Biochemist: The target is a bacterial phospholipase D: MKFCLSALIVCFWLFYPGAIQAYDIGLHDTPVSVYFSPRGGAQQAIVDAIGQAKKTLYVQAYSFTSAPIAKALVDASRRGVKVEALLDKSQRKATYTGATFLKNEGIPVWIDDKHAIAHNKVMIIDGVIVVTGSFNFTKAAEEKNAENLLIIRDPGLAKLYMDNWDRHREHSEEY

The starting binder is a nanobody, numbered sequentially rather than by an antibody scheme: DVQLVESGGGLVQPGGSLRLSCAASESTFGDYAMAWYRQGPGEQRELVAVIFISGNILYADSVKGRFTISRDNAKNMVYLLMSNLRPEDTAVYYCNRIFDDPWGQGTQVTVSS

Folding the sequences together gives this model.
Amino acid sequence: MKFCLSALIVCFWLFYPGAIQAYDIGLHDTPVSVYFSPRGGAQQAIVDAIGQAKKTLYVQAYSFTSAPIAKALVDASRRGVKVEALLDKSQRKATYTGATFLKNEGIPVWIDDKHAIAHNKVMIIDGVIVVTGSFNFTKAAEEKNAENLLIIRDPGLAKLYMDNWDRHREHSEEY
Amino acid sequence: DVQLVESGGGLVQPGGSLRLSCAASESTFGDYAMAWYRQGPGEQRELVAVIFISGNILYADSVKGRFTISRDNAKNMVYLLMSNLRPEDTAVYYCNRIFDDPWGQGTQVTVSS
Repeated sequence: MKFCLSALIVCFWLFYPGAIQAYDIGLHDTPVSVYFSPRGGAQQAIVDAIGQAKKTLYVQAYSFTSAPIAKALVDASRRGVKVEALLDKSQRKATYTGATFLKNEGIPVWIDDKHAIAHNKVMIIDGVIVVTGSFNFTKAAEEKNAENLLIIRDPGLAKLYMDNWDRHREHSEEY
Repeated sequence: DVQLVESGGGLVQPGGSLRLSCAASESTFGDYAMAWYRQGPGEQRELVAVIFISGNILYADSVKGRFTISRDNAKNMVYLLMSNLRPEDTAVYYCNRIFDDPWGQGTQVTVSS
């Protein structure tokens, strides 16, 4: 009977699986571009990535005041790219914000007010490109701040980011 | 860099009208949303009106119904028609692309009390 008690103790440890889980993926021959601000070219790289968009472009952003990036998004929408934005609640109350700009340029905007801060700086392009890092879509992020930006071409990663965008969109309100 | 020249300011009595003009040196100016801003004595700069690339227009609540923004993209011009002016409208008026720092000299509007 001593061996059954030892087996039960082991089973007890094995039956407690409530851990937080990462979304682990492997990247194989994945093109990645890396930019560092100040004046490392991240803003132009974002503009160029938007300029090559063919089908879809989803934005998830905290701060959005870069005129070149803003123009690139409007130009993409005019080409027939499906452009949609999910923005932080701080964009609702200011006299003029990135949400106001995007809406008045005909781009659908949702406000995520379910968090202390919706602090992503993300674009998902054509279901294959992920833009991410610390770089708010602002002139200051290019010219003054220490920032990092990655542009990653990987459909698997893009799907994970797109699923996250969809989850937050589901509890967001149209602007 | 885009050179911006604001003009059309001046001294006007309450209830009067002025038309402000903004001329850009570059032909690409029509590719952007354009705005008028103002800064009164001891005040922070505030947005007055926006004309978007789409043609949609936004006004600050303080000027809605009194001011009209328009643009002529062929001439790279943006205008602000100000009607029924009040002493509170006294400010230096600036134009620029939306989100850019508007750092021309501006044009002074003074509404006498």

Where does it sit?

Structural biologist: On a patch of helices and loops. Its CDR1 meets target Lys71, CDR2 lies against Asn104 and Glu105, and CDR3 reaches Thr65. All three touch target Phe101, with Tyr96 nearby. The structures and every effect on binding are computed predictions, not measurements.

Biochemist: Call the best design so far the template. The first step is Ser54Thr, at a serine that hydrogen-bonds to target Asn104 and Glu105. Is it positive, negative or null for predicted affinity?

Structural biologist: Negative, the prediction suggests. The variant has no reliable placement, so its contacts are unknown. Threonine keeps the hydroxyl, but its extra methyl may disturb a closely fitted turn.

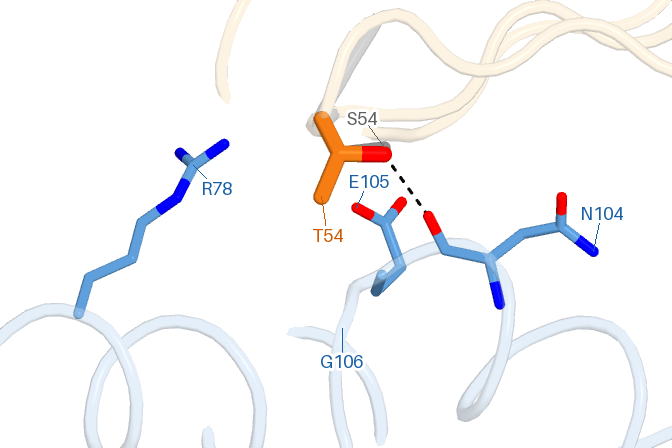
Ser54Thr near target Asn104 and Glu105, with the old side chain gray, the new one orange and target residues blue. Here and below, any dashes link polar atoms that lie close in one sampled model; the text follows the consensus of the predictions, so the two can differ.

Biochemist: Binder Asp31 rests against target Lys71, and binder Leu58 against target Tyr96. Will Asp31Phe with Leu58Ser engage the target more strongly?

Structural biologist: No, less strongly, as modelled, and without a settled position. Losing either a charge beside the lysine or a nonpolar contact with the tyrosine could be responsible.

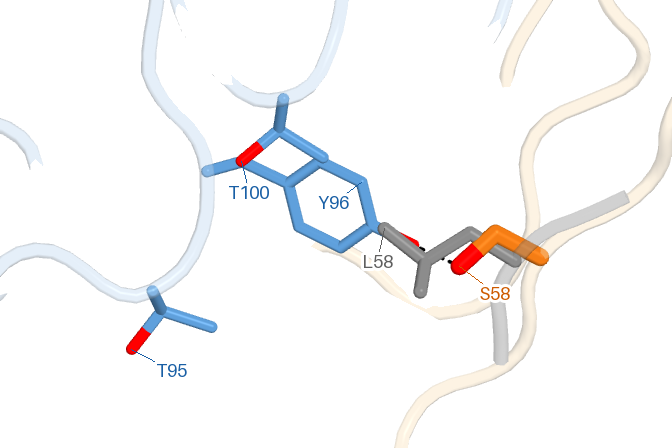
Leu58Ser beside target Thr95, Tyr96 and Thr100.

Biochemist: Up, down or flat for Tyr32Thr? That CDR1 tyrosine also leans on target Lys71.

Structural biologist: Predicted binding goes down. No dependable arrangement emerges, but threonine is probably too short to cover the lysine's hydrocarbon stem as a ring can.

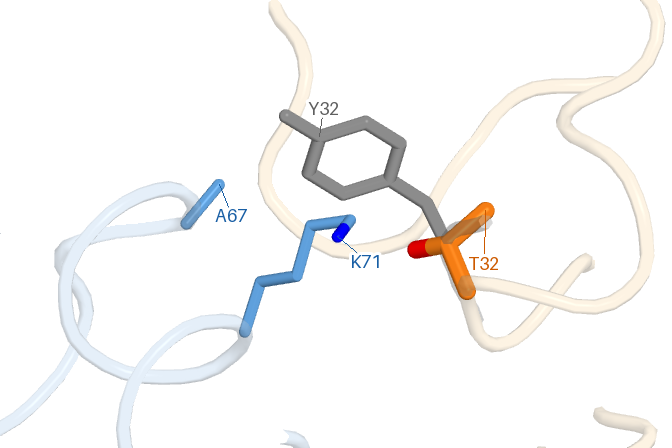
Tyr32Thr beside target Ala67 and Lys71.

Biochemist: Ser54Asp returns to the serine bonded to target Asn104 and Glu105. Is it expected to bind less well than the template?

Structural biologist: Yes, weaker binding is predicted, with the docking uncertain. Aspartate cannot donate serine's hydrogen bond to a backbone carbonyl, and target Glu105 may repel it.

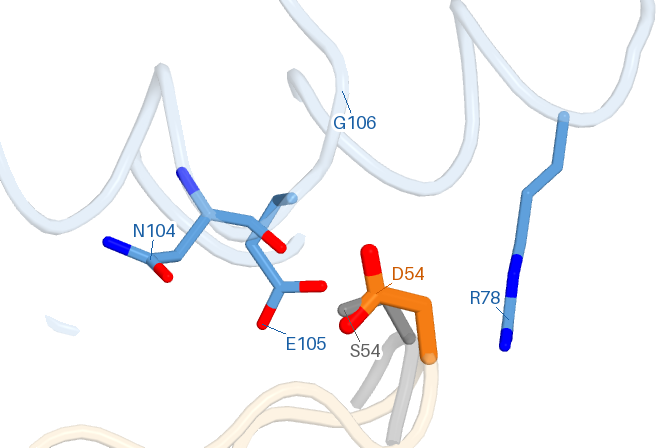
Ser54Asp laid onto the template's pose, near target Arg78, Asn104 and Glu105.

Biochemist: Would Asp31Trp, at the aspartate touching target Lys71, be a gain or a loss?

Structural biologist: A predicted loss, leaving no trustworthy contacts to inspect. This replacement comes alone, suggesting that a small acid suits the lysine's surroundings better than a bulky aromatic.

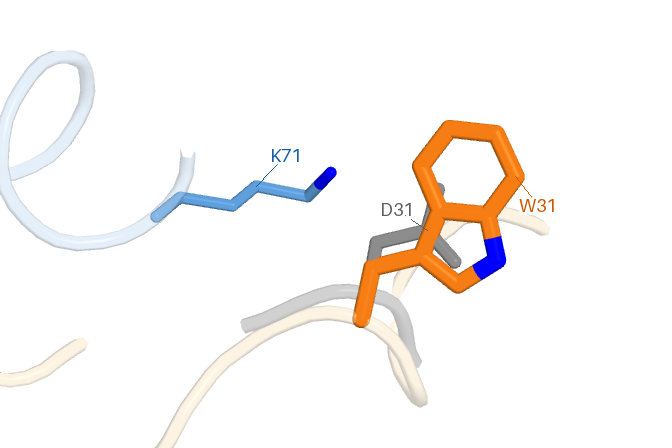
Asp31Trp beside target Lys71.

Biochemist: Binder Asn56 hydrogen-bonds to the backbone of target Asn104. Is Asn56Asp predicted to bind more strongly?

Structural biologist: No, it appears to bind more weakly, and its position is unresolved. The shape hardly changes, so the likely cost is exchanging the amide's hydrogen-bond donor for a negative charge.

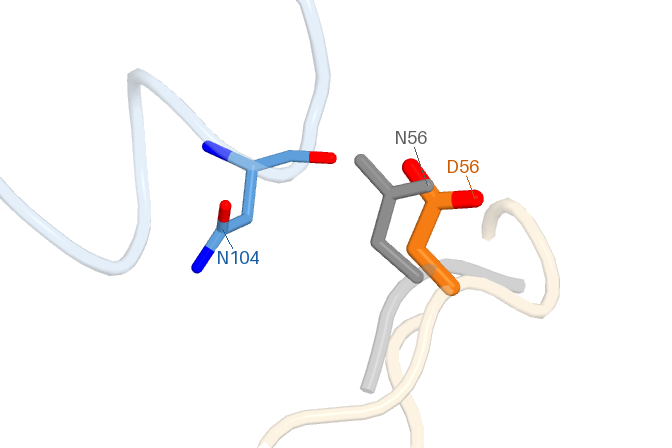
Asn56Asp beside target Asn104.

Biochemist: How would you rate Ser54Leu, again where serine bonds to target Asn104 and Glu105?

Structural biologist: Most likely negative for computed affinity, with no convincing fit. Leucine adds bulk and removes the hydroxyl. Taken with threonine and aspartate, it suggests a need for a small hydrogen-bond donor.

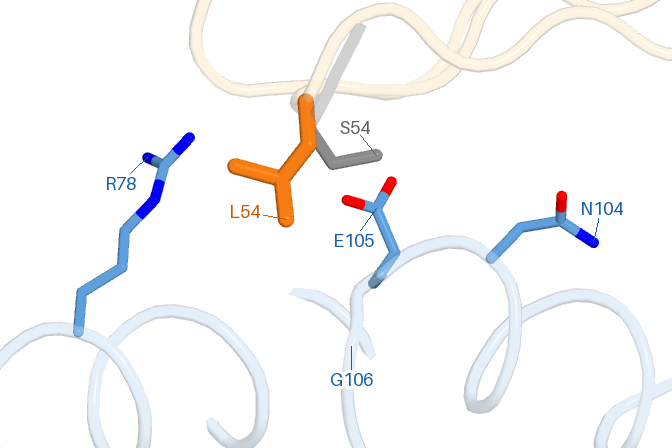
Ser54Leu near target Arg78, Asn104 and Glu105.

Biochemist: In CDR3, Arg97 grazes target Ala67, and Ile98 lies against target Phe101. Will Arg97Gly with Ile98Glu strengthen the association?

Structural biologist: No, it is expected to weaken, and the complex is poorly defined. Glycine may loosen the loop, or glutamate may put a charge against nonpolar surface; this step cannot separate them.

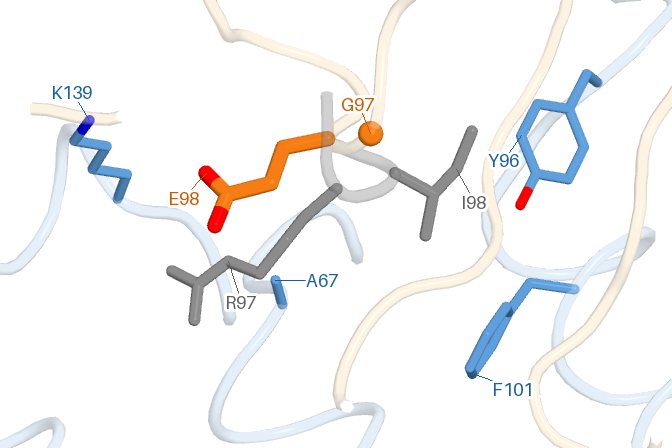
Arg97Gly and Ile98Glu near target Ala67, Tyr96 and Phe101.

Biochemist: Binder Ile53 contacts target Val74 and Glu105, and its backbone bonds to that glutamate. Which way does Ile53Tyr move binding?

Structural biologist: Down, by prediction. The binder cannot be placed with confidence; perhaps the long, rigid ring does not fit against the target's helices.

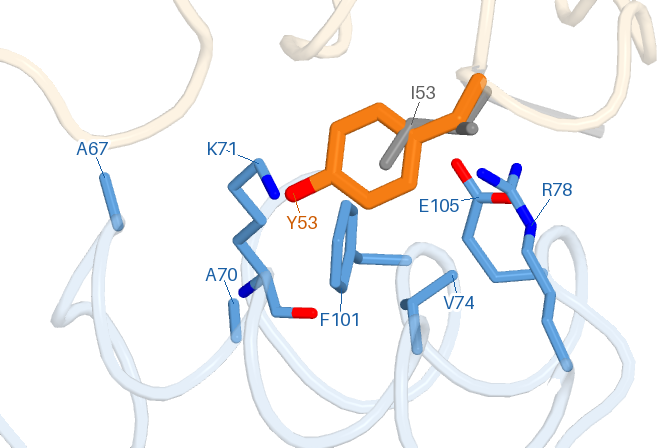
Ile53Tyr among target Val74, Arg78, Phe101 and Glu105.

Biochemist: Val50Phe comes with Phe52His. The valine has no steady contact, while the original phenylalanine touches target Phe101, Asn104 and Glu105. Should we expect poorer binding?

Structural biologist: Yes, poorer binding is expected, without a clear binding mode. Histidine offers a smaller, more polar ring, and added bulk at binder position 50 could crowd its neighbours. Either might be responsible.

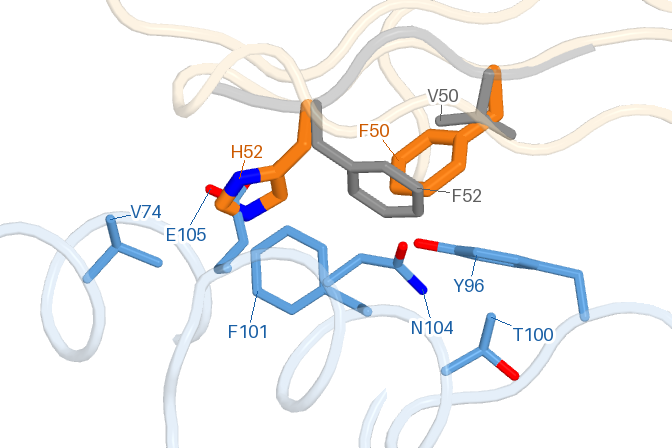
Val50Phe and Phe52His laid onto the template's pose, near target Tyr96, Phe101 and Asn104.

Biochemist: Gain or loss for Arg97Ser alone, where the arginine only brushes target Ala67?

Structural biologist: A computed loss, with no secure placement. That faint contact does not explain it, though arginine might help support the shape of CDR3.

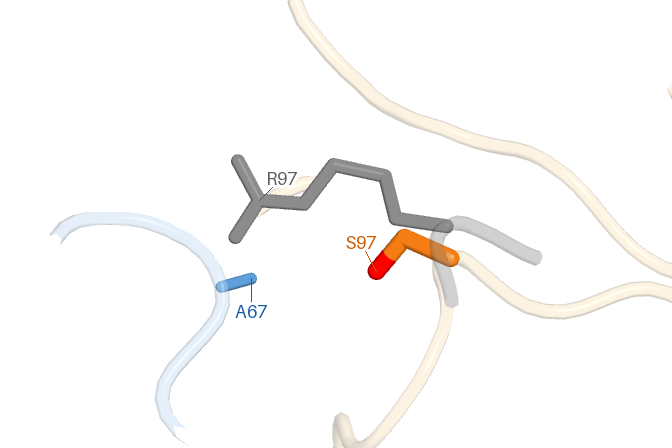
Arg97Ser beside target Ala67.

Biochemist: Asp31Asn with Ser54Gly changes the aspartate on target Lys71 and the serine bonded to target Asn104 and Glu105. Is stronger binding predicted?

Structural biologist: No, it looks weaker in the prediction, and the new contacts cannot be read reliably. Asparagine removes a charge, while glycine removes a hydroxyl and adds flexibility. Either or both could matter.

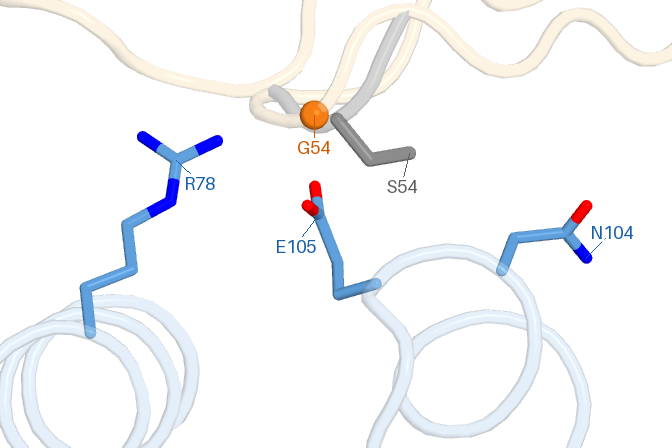
Ser54Gly near target Arg78, Asn104 and Glu105.

Biochemist: Rate Leu58Phe, at the leucine resting on target Tyr96: positive, negative or null?

Structural biologist: Negative, most likely, for predicted affinity. One might imagine the rings stacking, but no well-defined complex supports that. Leucine's moderate size and adaptable shape may fit better.

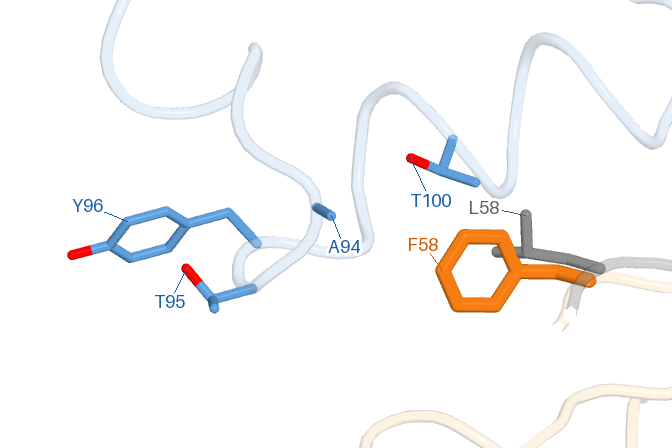
Leu58Phe near target Thr95, Tyr96 and Thr100.

Biochemist: Binder Phe99 sits among target Thr65, Ala70, Thr97, Gly98 and Phe101. Will Phe99Trp let it engage more strongly?

Structural biologist: Yes, more strongly in the prediction, and this becomes the template. Tryptophan keeps those contacts and adds target Phe64 and Tyr96, so its larger ring probably fills the hollow more completely. Elsewhere, binder Asp101 gains packing and a salt bridge with target Lys139, although it also approaches the like-charged target Glu143.

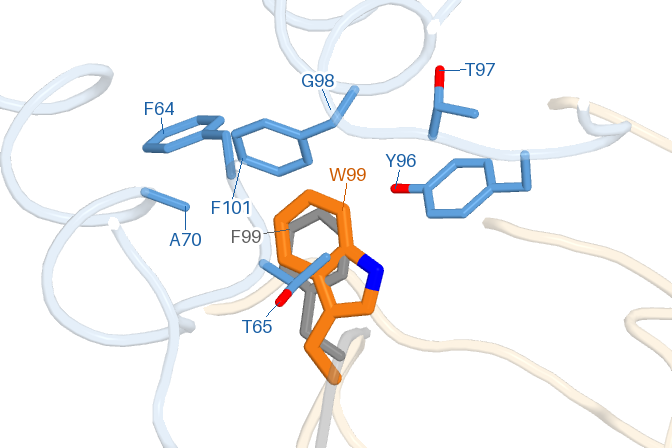
Phe99Trp among target Phe64, Thr65, Tyr96 and Phe101.

Biochemist: In this template, binder Ile98 touches target Tyr96 and Phe101. Up, down or flat for Ile98Ala?

Structural biologist: Modelled binding goes up, and the replacement is carried forward. Alanine touches target Ala67 instead. Binder Asp1 gains a salt bridge to target Lys139 while nearing Glu143, and binder Leu47 reaches target Thr95. Binder Asp101 stops packing against that lysine and leaves the glutamate's vicinity. A smaller side chain may let CDR3 settle around the neighbouring tryptophan.

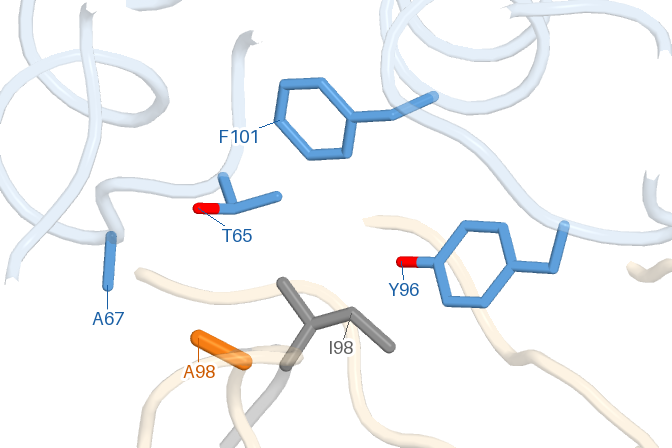
Ile98Ala near target Ala67, Tyr96 and Phe101.

Biochemist: Next is Ile53Thr with Ile57Leu. Binder Ile53 touches target Val74, Phe101 and Glu105, while binder Ile57 has no consistent partner. Would this variant be expected to bind less well than the template?

Structural biologist: No, better binding is predicted, and both join the template. Thr53 keeps the backbone bond and packing with target Glu105, and trades the other contacts for hydrogen bonds to target Arg78 and Glu105. Leu57 just skims target Asn104. Binder Asn56 gains packing against that asparagine, and binder Leu58 against target Thr95 and Tyr96, while Trp99 loses target Gly98. A small hydroxyl plausibly suits this charged edge, but neither replacement can be credited alone.

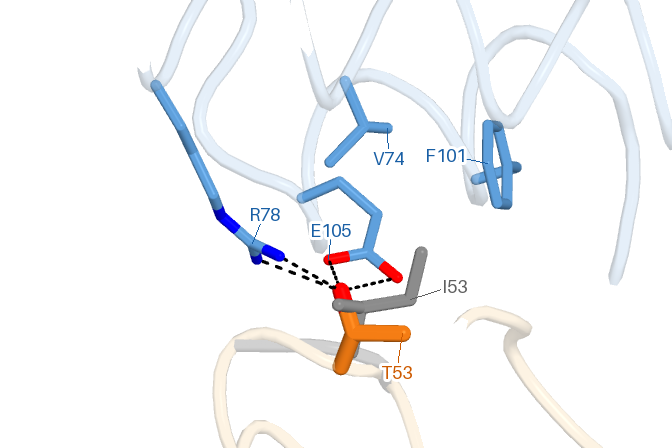
Ile53Thr near target Val74, Arg78 and Glu105.

Biochemist: Binder Phe52 now lies against target Tyr96, Phe101, Asn104 and Glu105. Would Phe52Ala be a gain or a loss?

Structural biologist: A large predicted loss, with no credible docking. A methyl group cannot span the surface that the ring covers, so it probably leaves a gap in the middle of the interface.

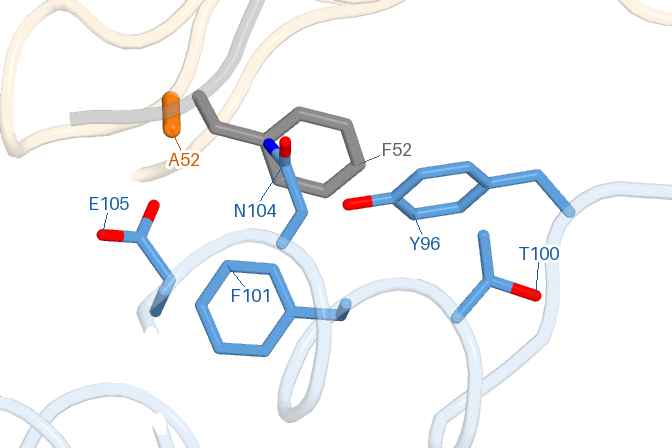
Phe52Ala among target Tyr96, Phe101, Asn104 and Glu105.

Biochemist: Binder Asp100 nestles against target Thr65 and Lys139, hydrogen-bonding to the threonine and to the lysine's backbone. Is Asp100Ala predicted to bind more strongly?

Structural biologist: No, as modelled it appears to bind far more weakly, and its orientation becomes uncertain. Alanine's side chain can accept neither hydrogen bond, which probably removes an anchor for CDR3.

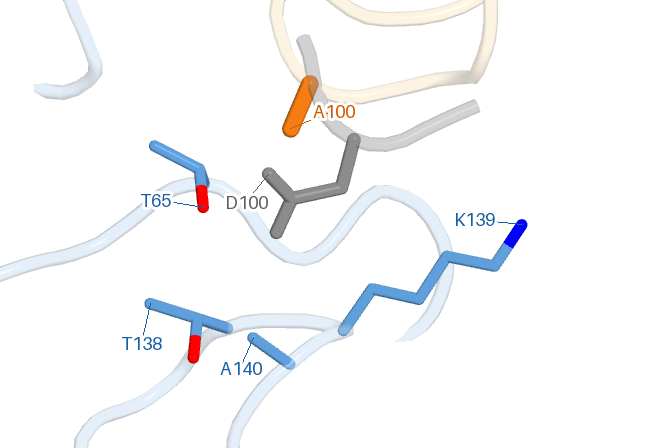
Asp100Ala near target Thr65, Thr138, Lys139 and Ala140.

Biochemist: Which design comes out best overall?

Structural biologist: The one carrying Ile53Thr, Ile57Leu, Ile98Ala and Phe99Trp. It is predicted to bind far better than the start, with a confidently modelled interface.

Its sequence is: DVQLVESGGGLVQPGGSLRLSCAASESTFGDYAMAWYRQGPGEQRELVAVIFTSGNLLYADSVKGRFTISRDNAKNMVYLLMSNLRPEDTAVYYCNRAWDDPWGQGTQVTVSS

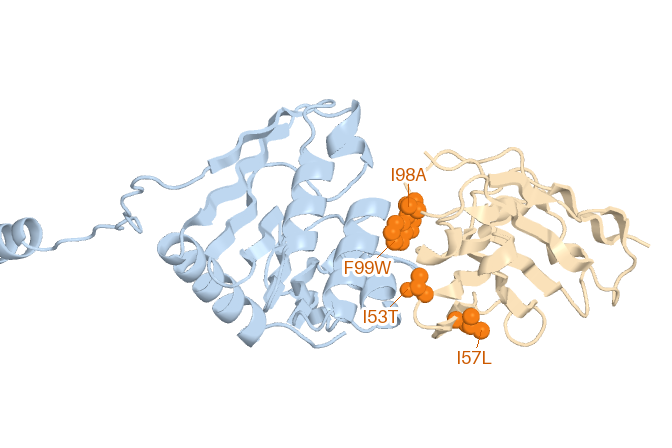
The final complex, with the target pale blue, the binder pale orange and side chains that differ from the start as orange spheres.

Biochemist: What does this target want from a binder?

Structural biologist: The predictions favor an aromatic centre bordered by hydrogen bonds. Binder Phe52 and Trp99 both cover target Tyr96 and Phe101, and in the final design the tryptophan also bonds to the tyrosine's backbone. Beside that tryptophan, a small alanine at position 98 is preferred to isoleucine.

At the edges, they favor short polar side chains: binder Asp100 for target Thr65 and the Lys139 backbone, and the donors Ser54 and Asn56 for the target's Asn104 backbone. Binder Thr53, introduced together with Leu57, links target Arg78 and Glu105. They also favor keeping binder Asp31 and Tyr32 against target Lys71, Leu58 against target Tyr96, and Arg97 despite its modest contact.

On the binder, the predictions argue against large aromatics at positions 31, 53 and 58, acids at 54 and 56, extra bulk at 54, and trimming Tyr32 or, above all, Phe52 or Asp100.